User: A tryptophan stands out among the helices at this site on an HTH cro/C1-type domain-containing protein from Neisseriaceae. I want to follow a nanobody against it, numbering each chain sequentially rather than by an antibody scheme.

Target: MAEGYTLRQWLDEKRGRVKFLADKLQKHYSWVSQIANGNRKAPLDTAIKISELTGNAVSVESIAKAYKNKSSLLN

Starting nanobody: QVQLVESGGGLVQAGGSLRLSCAASESISNLYAVGWFRQAPGPEREFVATIFIEDGSTYYRNSVKGRFTISRDNAKNTVYLQMNNMKPEDTAVYYCAAVKIFEGSKPEVITYWGQGTQVTVSS

In silico complex, binder last:
């Protein structure tokens, strides 16, 4: 694992964080979960905002890596 | 605009301690989170620690957990990083970062950065 947090780890650590991100990003809960699980690619500007909303504990690189890792498994 | 001024950097021997301060230009109660990052010679600024202002919850890079403590003093508008049992690998420029959320019809999130303070750990 990287030295920082993944978005999935950050969301799971405290109840209500999916709702919090969804509200601040003006997205549905499922959209946030898809980003965290690597099922959806976050645009760069959105990934930056997500990172900031985690107090910068989750890096943009970590968010992008979830999608990259998941998409490579589909081959 | 939130201005952040780091202080407390310097030279310390391995095993020693330093306390960094990050003074904010406005009440830290208006901020969402305040954290510390560091940059050694090399490509990337790395996360060190963050504190969420509302509930005081803290997050640490694994390599500093148990050695570093982030804390806050609302009366002084200051966030601290207490660094104990320091190692040469901790040598870096340390940056304070504050996250502020602007509420409205479309919420905006902005991170403000200080200019950094040098920390050097000699063996």
């Amino acid at each position: 694992m990287a030295e920082g947090y993944t978005l999935r780890q950050w969301l799971d650590e405290k109840r209500g964080r999916v709702k919090f991100l969804a509200d601040k990003l003006q997205k549905h809960y499922s959209w946030v979960s898809q980003i965290a699980n690597g099922n959806r690619k976050a645009p760069l500007d959105t990934a930056i905002k997500i990172s900031e909303l985690t107090g910068n504990a989750v890096s943009v690189e970590s968010i992008a890596k979830a999608y990259k890792n998941k998409s490579s498994l589909l081959n | 605009q939130v201005q952040l001024v780091e202080s407390g950097g310097g030279l310390v021997q391995a095993g020693g301690s330093l306390r960094l301060s990050c003074a904010a230009s406005e009440s830290i109660s208006n901020l969402y989170a305040v954290g510390w990052f560091r940059q050694a010679p090399g490509p990337e600024r790395e996360f060190v620690a963050t504190i969420f202002i509302e509930d005081g919850s803290t997050y640490y890079r694994n390599s500093v957990k148990g050695r570093f403590t982030i804390s806050r003093d609302n009366a002084k508008n200051t966030v601290y990083l207490q660094m104990n049992n320091m190692k040469p690998e901790d040598t870096a420029v340390y940056y304070c970062a504050a996250v502020k959320i602007f509420e409205g019809s479309k919420p905006e999130v902005i991170t403000y950065w200080g200019q950094g303070t040098q920390v050097t750990v000699s063996s």

Advisor: That is the target's Trp10. Every structure and outcome here is computed, not measured. Each trial is compared with the template, the best design so far.

User: Does changing Tyr32 to Thr and Thr111 to Ser cost us any binding?

Advisor: Yes, a large predicted loss, with no reliable pose. Tyr32 in CDR1 lies against the target's Phe20 and Leu53, which threonine may be too short to cover. Thr111 in CDR3 hydrogen-bonds to target Glu52 and Asn56. Either mutation could be responsible.

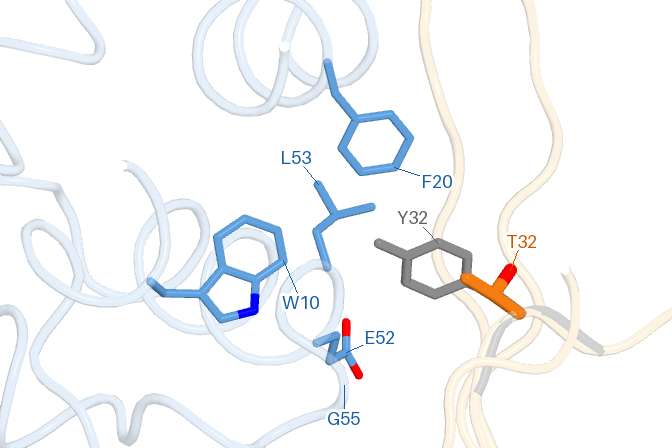
Tyr32 to Thr, overlaid on the template's pose near Phe20 and Leu53, with the old side chain gray, the new orange and the target blue. Each close-up shows one of several predicted models, with close polar atoms joined by dashes; the text counts only contacts that most of the models share.

User: Do Tyr32 to His, Val99 to Ile, Glu108 to Lys and Ile110 to Thr bring about stronger binding?

Advisor: Yes, stronger binding is predicted, and this becomes the template. His32, still a flat ring, keeps tyrosine's packing and its hydrogen bond to the backbone of target Leu53. In CDR3, Ile99 adds target Gly55 to its Glu52 contact, while positions 108 and 110 hardly engage. Binder Ile101 gains Phe20, though Thr111 loses its bond to Asn56. No mutation can be credited alone.

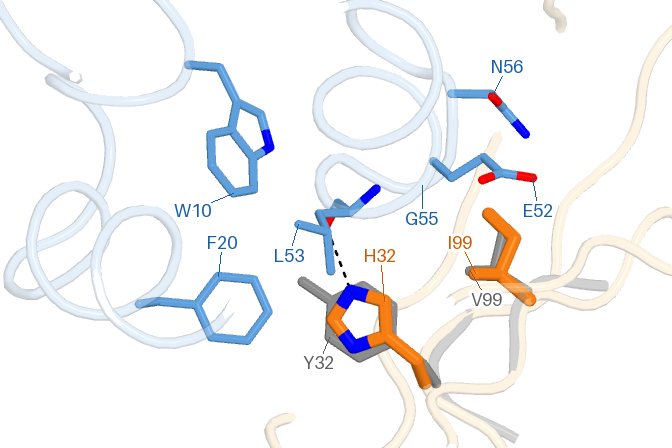
Tyr32 to His and Val99 to Ile, with target Phe20, Glu52, Leu53 and Gly55.

User: Would Pro107 to Ala with Thr111 to Leu compromise the hold?

Advisor: Very likely, and severely: no dependable pose emerges. Pro107 in CDR3 rests on target Lys24 and Gln26, and alanine offers less surface. Leucine cannot make Thr111's hydrogen bond to target Glu52.

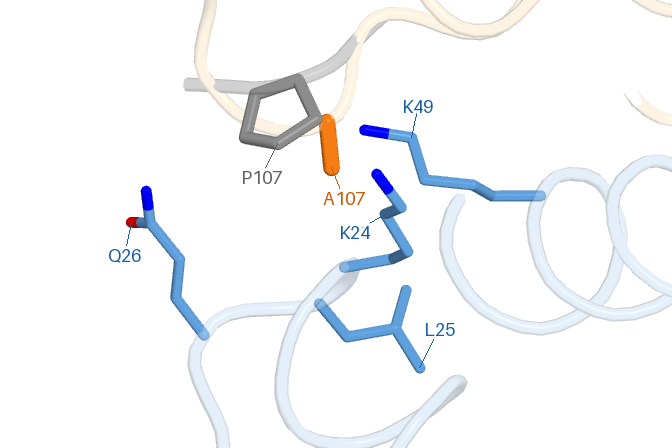
Pro107 to Ala, with target Lys24, Gln26 and Lys49.

User: Would ordering Phe52 to Arg with Pro107 to Ile give me a better binder?

Advisor: No, a much worse one by prediction, with no settled pose. Phe52 in CDR2 packs against target Trp10, Thr54 and Gly55, where a long, charged arginine may fit poorly. Isoleucine also removes proline's backbone constraint from CDR3.

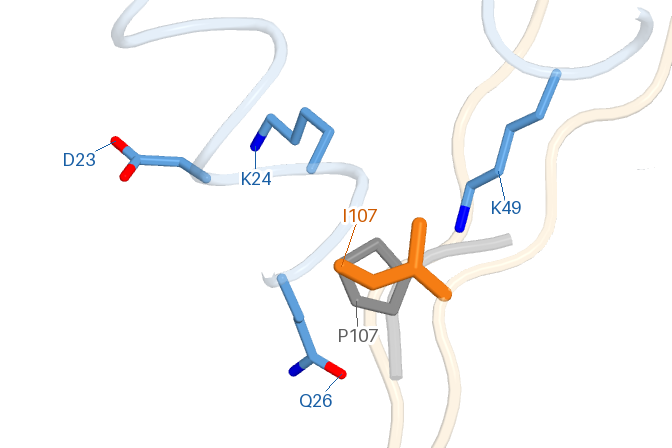
Pro107 to Ile, overlaid on the template's pose near target Lys24 and Gln26.

User: Tell me whether Phe52 to Asn with Val109 to Ala leaves binding better or worse.

Advisor: Far worse in the model, which cannot place the binder confidently. Asparagine puts a polar amide beside target Trp10. Val109 in CDR3 nestles among target Lys49, Glu52 and Leu53, and alanine probably leaves a gap.

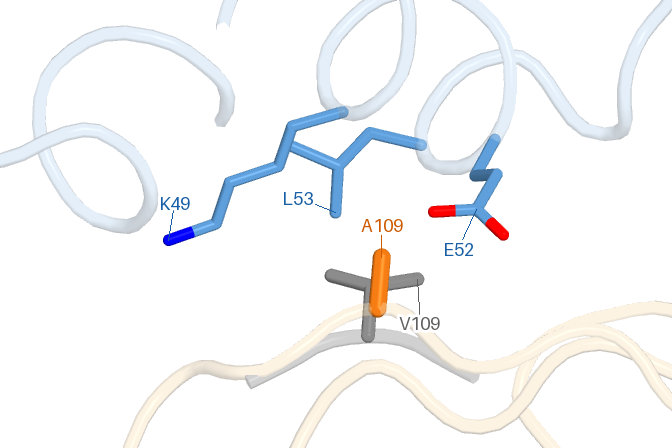
Val109 to Ala, overlaid on the template's pose near target Lys49, Glu52 and Leu53.

User: Do Ala33 to Tyr, Ser57 to Asn, Glu103 to Tyr and Thr111 to Arg cost us anything?

Advisor: Yes, predicted binding falls sharply and the pose is uncertain. Ala33 in CDR1 grazes target Gly55, so tyrosine may crowd it. The other mutations disturb Ser57's hydrogen bond to target Lys14, Glu103's salt bridge to Lys24 and Thr111's bond to Glu52.

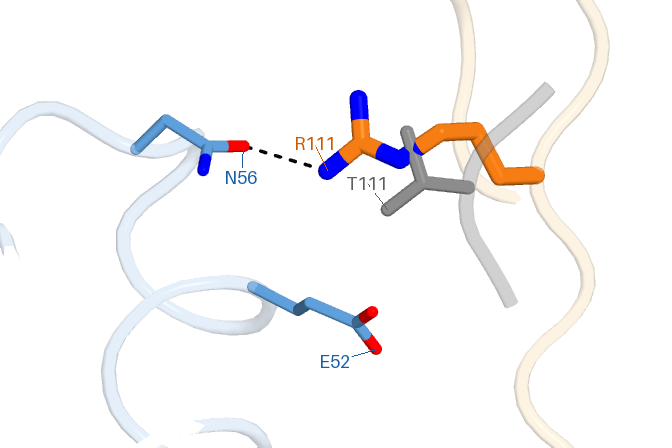
Thr111 to Arg, with target Glu52 and Asn56.

User: Does Ala33 to Pro with Thr50 to Arg strengthen binding?

Advisor: No, it is predicted to weaken greatly, leaving no clear pose. Ala33 and CDR2's Thr50 both skim the target loop at Gly55. Arginine may be too large there, and proline may distort the binder's backbone.

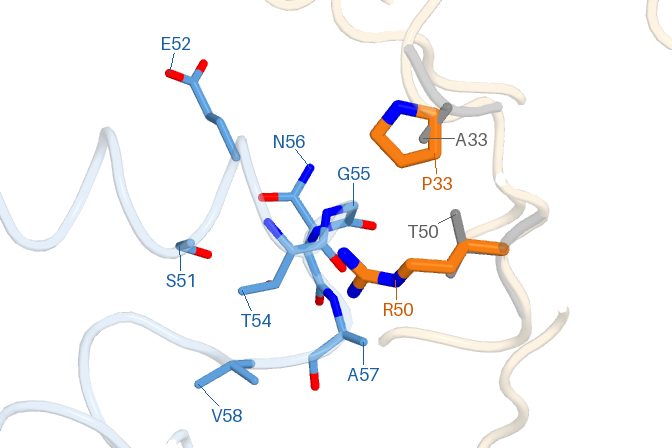
Thr50 to Arg and Ala33 to Pro, overlaid on the template's pose near target Gly55 and Ala57.

User: Would Asp55 to Asn, Tyr59 to Gln, Thr110 to Tyr and Thr111 to Val compromise the hold?

Advisor: Probably, and badly, with no trustworthy pose. Tyr59 in CDR2 spans target Tyr5, Trp10, Glu13 and Ala57 and hydrogen-bonds to Arg17, and glutamine lacks its broad ring. Asp55 loses the charge that pairs with target Lys14, Thr111 loses its hydroxyl, and marginal position 110 gains bulk.

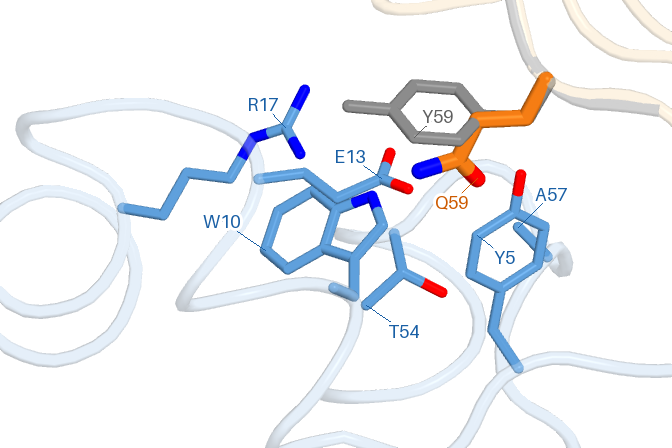
Tyr59 to Gln, overlaid on the template's pose near target Tyr5, Trp10 and Glu13.

User: Would ordering Phe52 to Trp with Pro107 to Lys get me a better binder?

Advisor: No, a far worse one is expected. Trp52 keeps target Trp10 and reaches Phe20, but leaves Thr54 and Gly55. Lys107 retains proline's contacts. The larger ring may sit awkwardly, though the contacts hardly explain so large a drop.

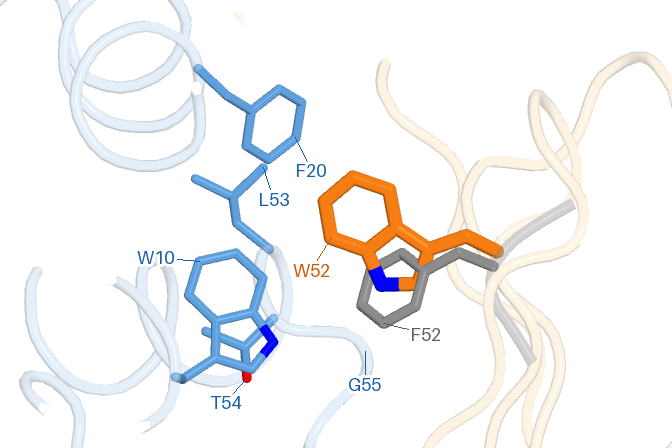
Phe52 to Trp, with target Trp10, Phe20, Thr54 and Gly55.

User: Is binding better or worse with Tyr59 to Val and Ile99 to Leu?

Advisor: Much worse, as modelled. Val59 keeps target Tyr5 and Ala57 but loses Trp10, Glu13 and Arg17, apparently for lack of reach. Leu99 trades target Gly55 for Leu53, while binder His32 stops packing against Leu53 and Thr111 loses its hydrogen bond.

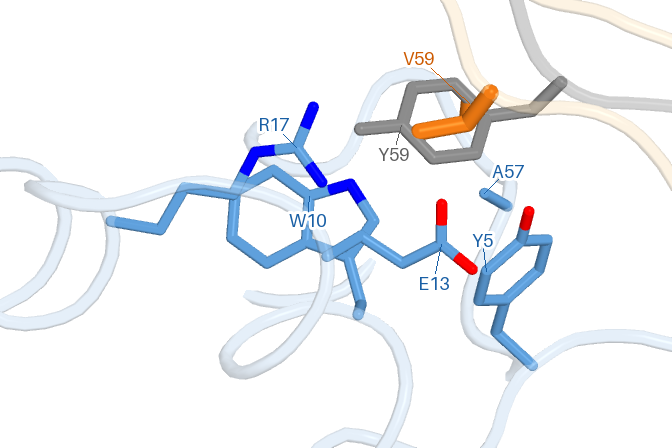
Tyr59 to Val, with target Tyr5, Trp10, Glu13 and Arg17.

User: Does Thr50 to Ser with Pro107 to Asn cost us anything?

Advisor: No, predicted binding holds about level, and the template stays. Ser50 hydrogen-bonds to the backbone of target Gly55. Asn107 replaces proline's packing with a hydrogen bond to the backbone of target Lys24 and keeps the backbone bond to Lys49. Small polar residues seem acceptable at both positions.

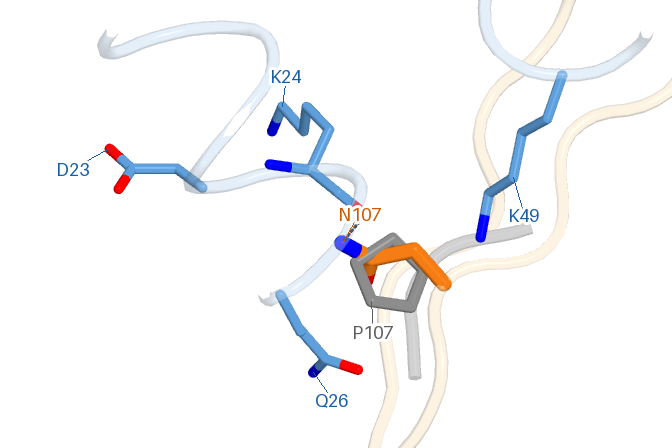
Pro107 to Asn, with target Lys24, Gln26 and Lys49.

User: Does Tyr59 to Glu with Pro107 to Tyr make binding stronger?

Advisor: No, computed binding is far weaker, without a convincing pose. Glutamate removes the ring lying against target Trp10 and brings negative charge near Glu13, which may repel it. Tyrosine adds bulk beside target Lys24 and Gln26.

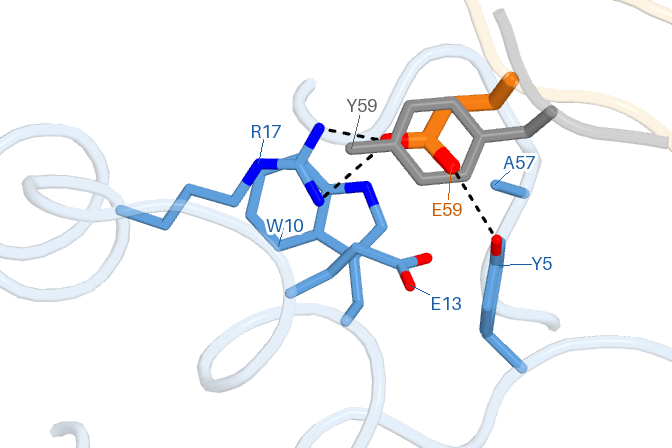
Tyr59 to Glu, with target Trp10, Glu13 and Arg17.

User: Would Ser57 to Pro, Glu103 to Gln, Ser105 to Ile and Thr110 to Ser compromise the hold?

Advisor: Unlikely; the predicted hold stays about the same, so the template stands. Pro57 in CDR2 gives up the bond to target Lys14 and just brushes Arg17. In CDR3, Gln103 turns the salt bridge with target Lys24 into a hydrogen bond, and Ser110 remains marginal. Position 105 bonds to target Gln26 through its backbone, which may explain why isoleucine is tolerated.

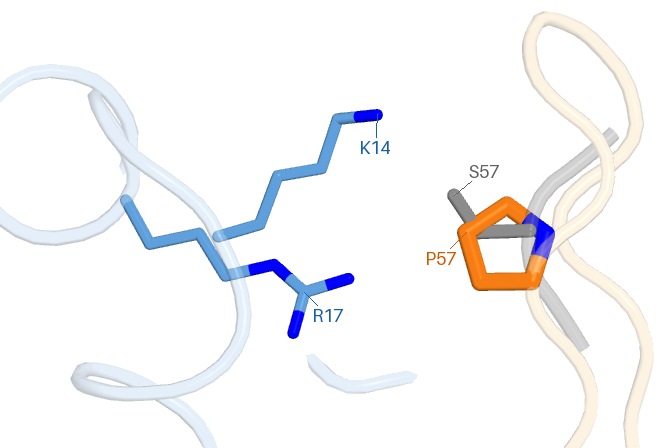
Ser57 to Pro, with target Lys14 and Arg17.

User: Would ordering Asp55 to Asn with Tyr59 to Phe give me a better binder?

Advisor: No, the prediction is far worse, with no reliable pose. Both mutations preserve shape, but asparagine cannot form the salt bridge to target Lys14, nor phenylalanine the hydrogen bond to Arg17. At least one of these polar groups probably matters.

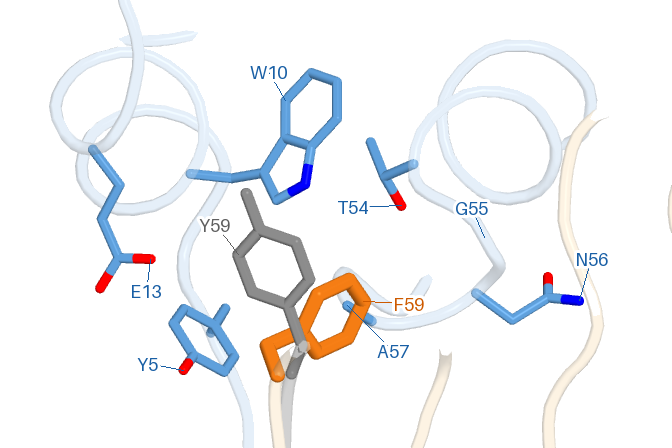
Tyr59 to Phe, overlaid on the template's pose near target Tyr5, Trp10 and Glu13.

User: Tell me whether Thr50 to Leu with Val109 to Ile binds better or worse.

Advisor: Far worse by prediction, and the pose is unresolved. Both enlarge a side chain, Leu50 beside target Gly55 and Ala57, and Ile109 against Lys49, Glu52 and Leu53. Crowding at either spot is plausible.

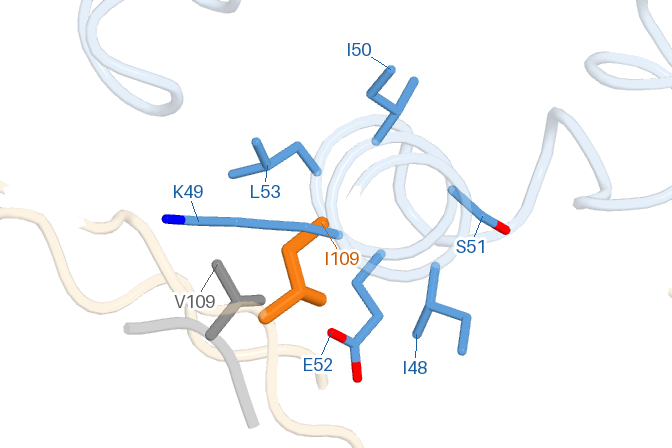
Val109 to Ile, overlaid on the template's pose near target Lys49, Glu52 and Leu53.

User: Do Ala33 to Ser, Tyr59 to Val, Pro107 to Thr and Thr111 to Arg cost us binding?

Advisor: Yes, there is a clear predicted loss. Val59 again gives up target Trp10, Glu13 and Arg17, a plausible cause. Ser33 still grazes target Gly55, Thr107 hydrogen-bonds to the backbone of Lys24, and Arg111 bonds to Asn56 instead of Glu52. Arginine at 111 can therefore coexist with a defined pose.

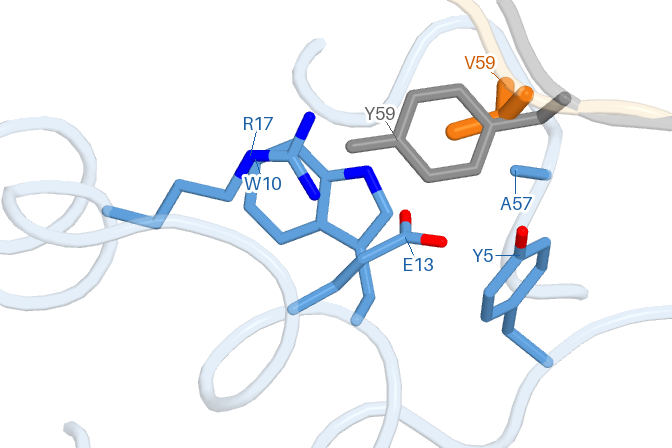
Tyr59 to Val, with target Tyr5, Trp10, Glu13 and Arg17.

User: Does Thr50 to Leu with Ile101 to Val bring about stronger binding?

Advisor: No, modelled binding weakens greatly, with no firm pose. Ile101 in CDR3 covers the target's hydrophobic Phe20 and Leu53, and valine has less reach. Leu50 again appears in a large loss, suggesting limited room there, though it is never tested alone.

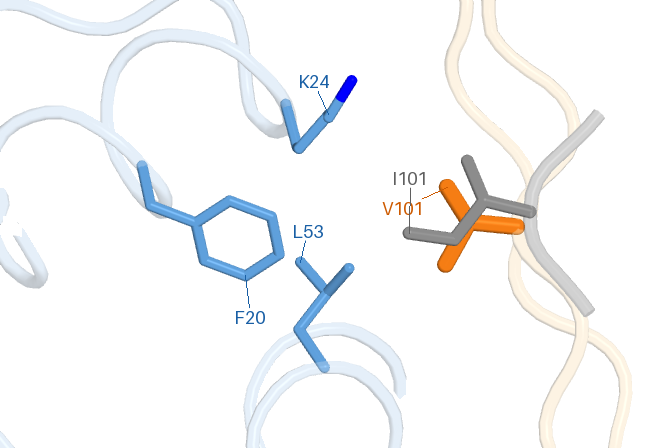
Ile101 to Val, overlaid on the template's pose near target Phe20 and Leu53.

User: Would Phe52 to Pro with Ser105 to Arg compromise the hold?

Advisor: Unlikely; it is predicted to tighten, and this becomes the template. Pro52 gives up the ring's packing and only brushes target Thr54, while Arg105 keeps the backbone bond to Gln26. Binder Ala33 now packs against target Gly55, Thr50 against Ala57, and Asp55 adds a salt bridge to Arg17. Proline may let CDR2 settle closer, but its share cannot be separated from arginine's.

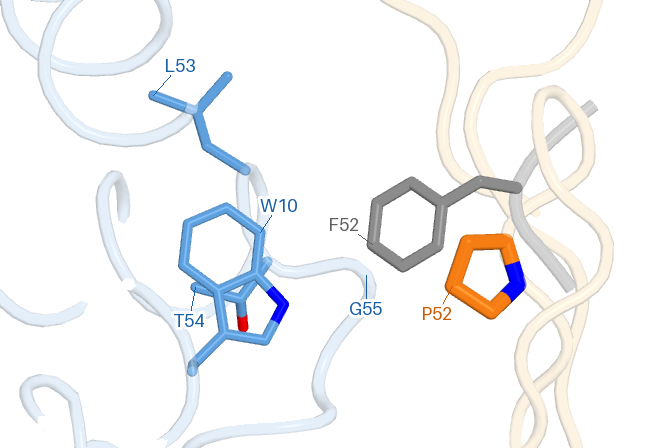
Phe52 to Pro, with target Trp10, Thr54 and Gly55.

User: Would ordering Ser57 to Gln with Ile99 to Val give me a better binder?

Advisor: Yes, a better one is predicted, making this the template. Ser57 only skims target Lys14, whereas the longer glutamine hydrogen-bonds to Glu13. Val99 keeps target Glu52 but loses Gly55, and Pro107's backbone bond to Lys49 goes too. The new hydrogen bond may outweigh these losses, though neither mutation is isolated.

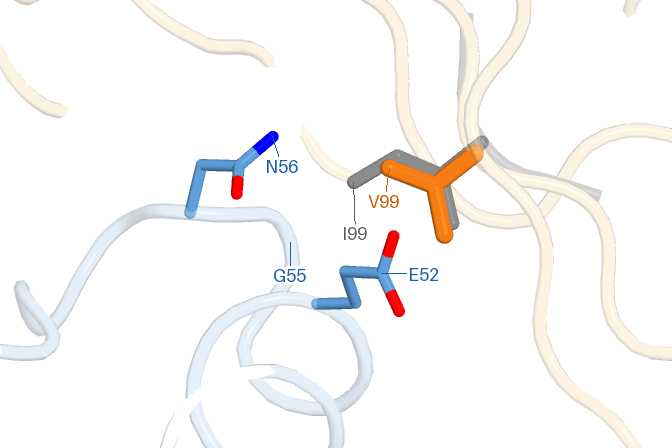
Ile99 to Val, with target Glu52, Gly55 and Asn56.

User: Which design is best overall?

Advisor: This latest template, predicted to bind far better than the start, with a confident interface. It carries His32, Pro52, Gln57, Arg105, Lys108 and Thr110, with position 99 back to valine.

Final nanobody: QVQLVESGGGLVQAGGSLRLSCAASESISNLHAVGWFRQAPGPEREFVATIPIEDGQTYYRNSVKGRFTISRDNAKNTVYLQMNNMKPEDTAVYYCAAVKIFEGRKPKVTTYWGQGTQVTVSS

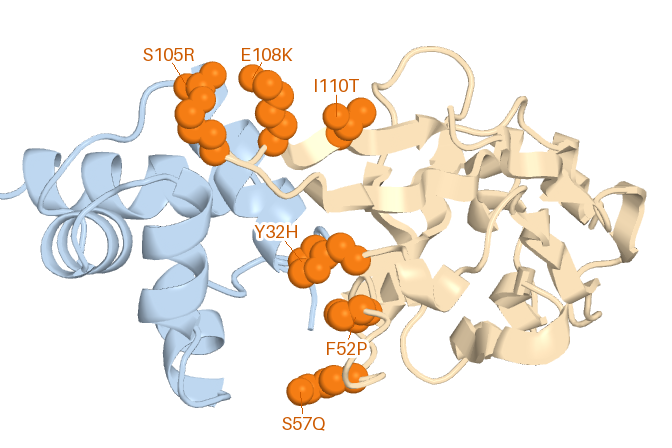
The final complex, with the target pale blue, the binder pale orange and side chains that differ from the start as orange spheres.

User: What does this target want from a binder?

Advisor: The predictions favor tyrosine at binder position 59, across target Tyr5, Trp10, Glu13 and Ala57; every variant replacing it fares worse. Nearby, they favor Asp55 paired with target Lys14 and Arg17, Gln57 reaching Glu13, and a compact proline at 52.

The target's Phe20 and Leu53 suit a ring such as His32 alongside hydrophobic Ile101, while its Glu52 is met by Val99, Val109 and the hydroxyl of Thr111. Target Lys24 takes glutamate or glutamine at binder position 103, and proline or asparagine at 107.

Since mutations always come in groups, the cautions are inferences: keep binder positions 33 and 50 small against the Gly55 loop, and avoid resizing Val109, putting arginine, asparagine or tryptophan at 52, or stripping the polar groups from Asp55 and Tyr59 together.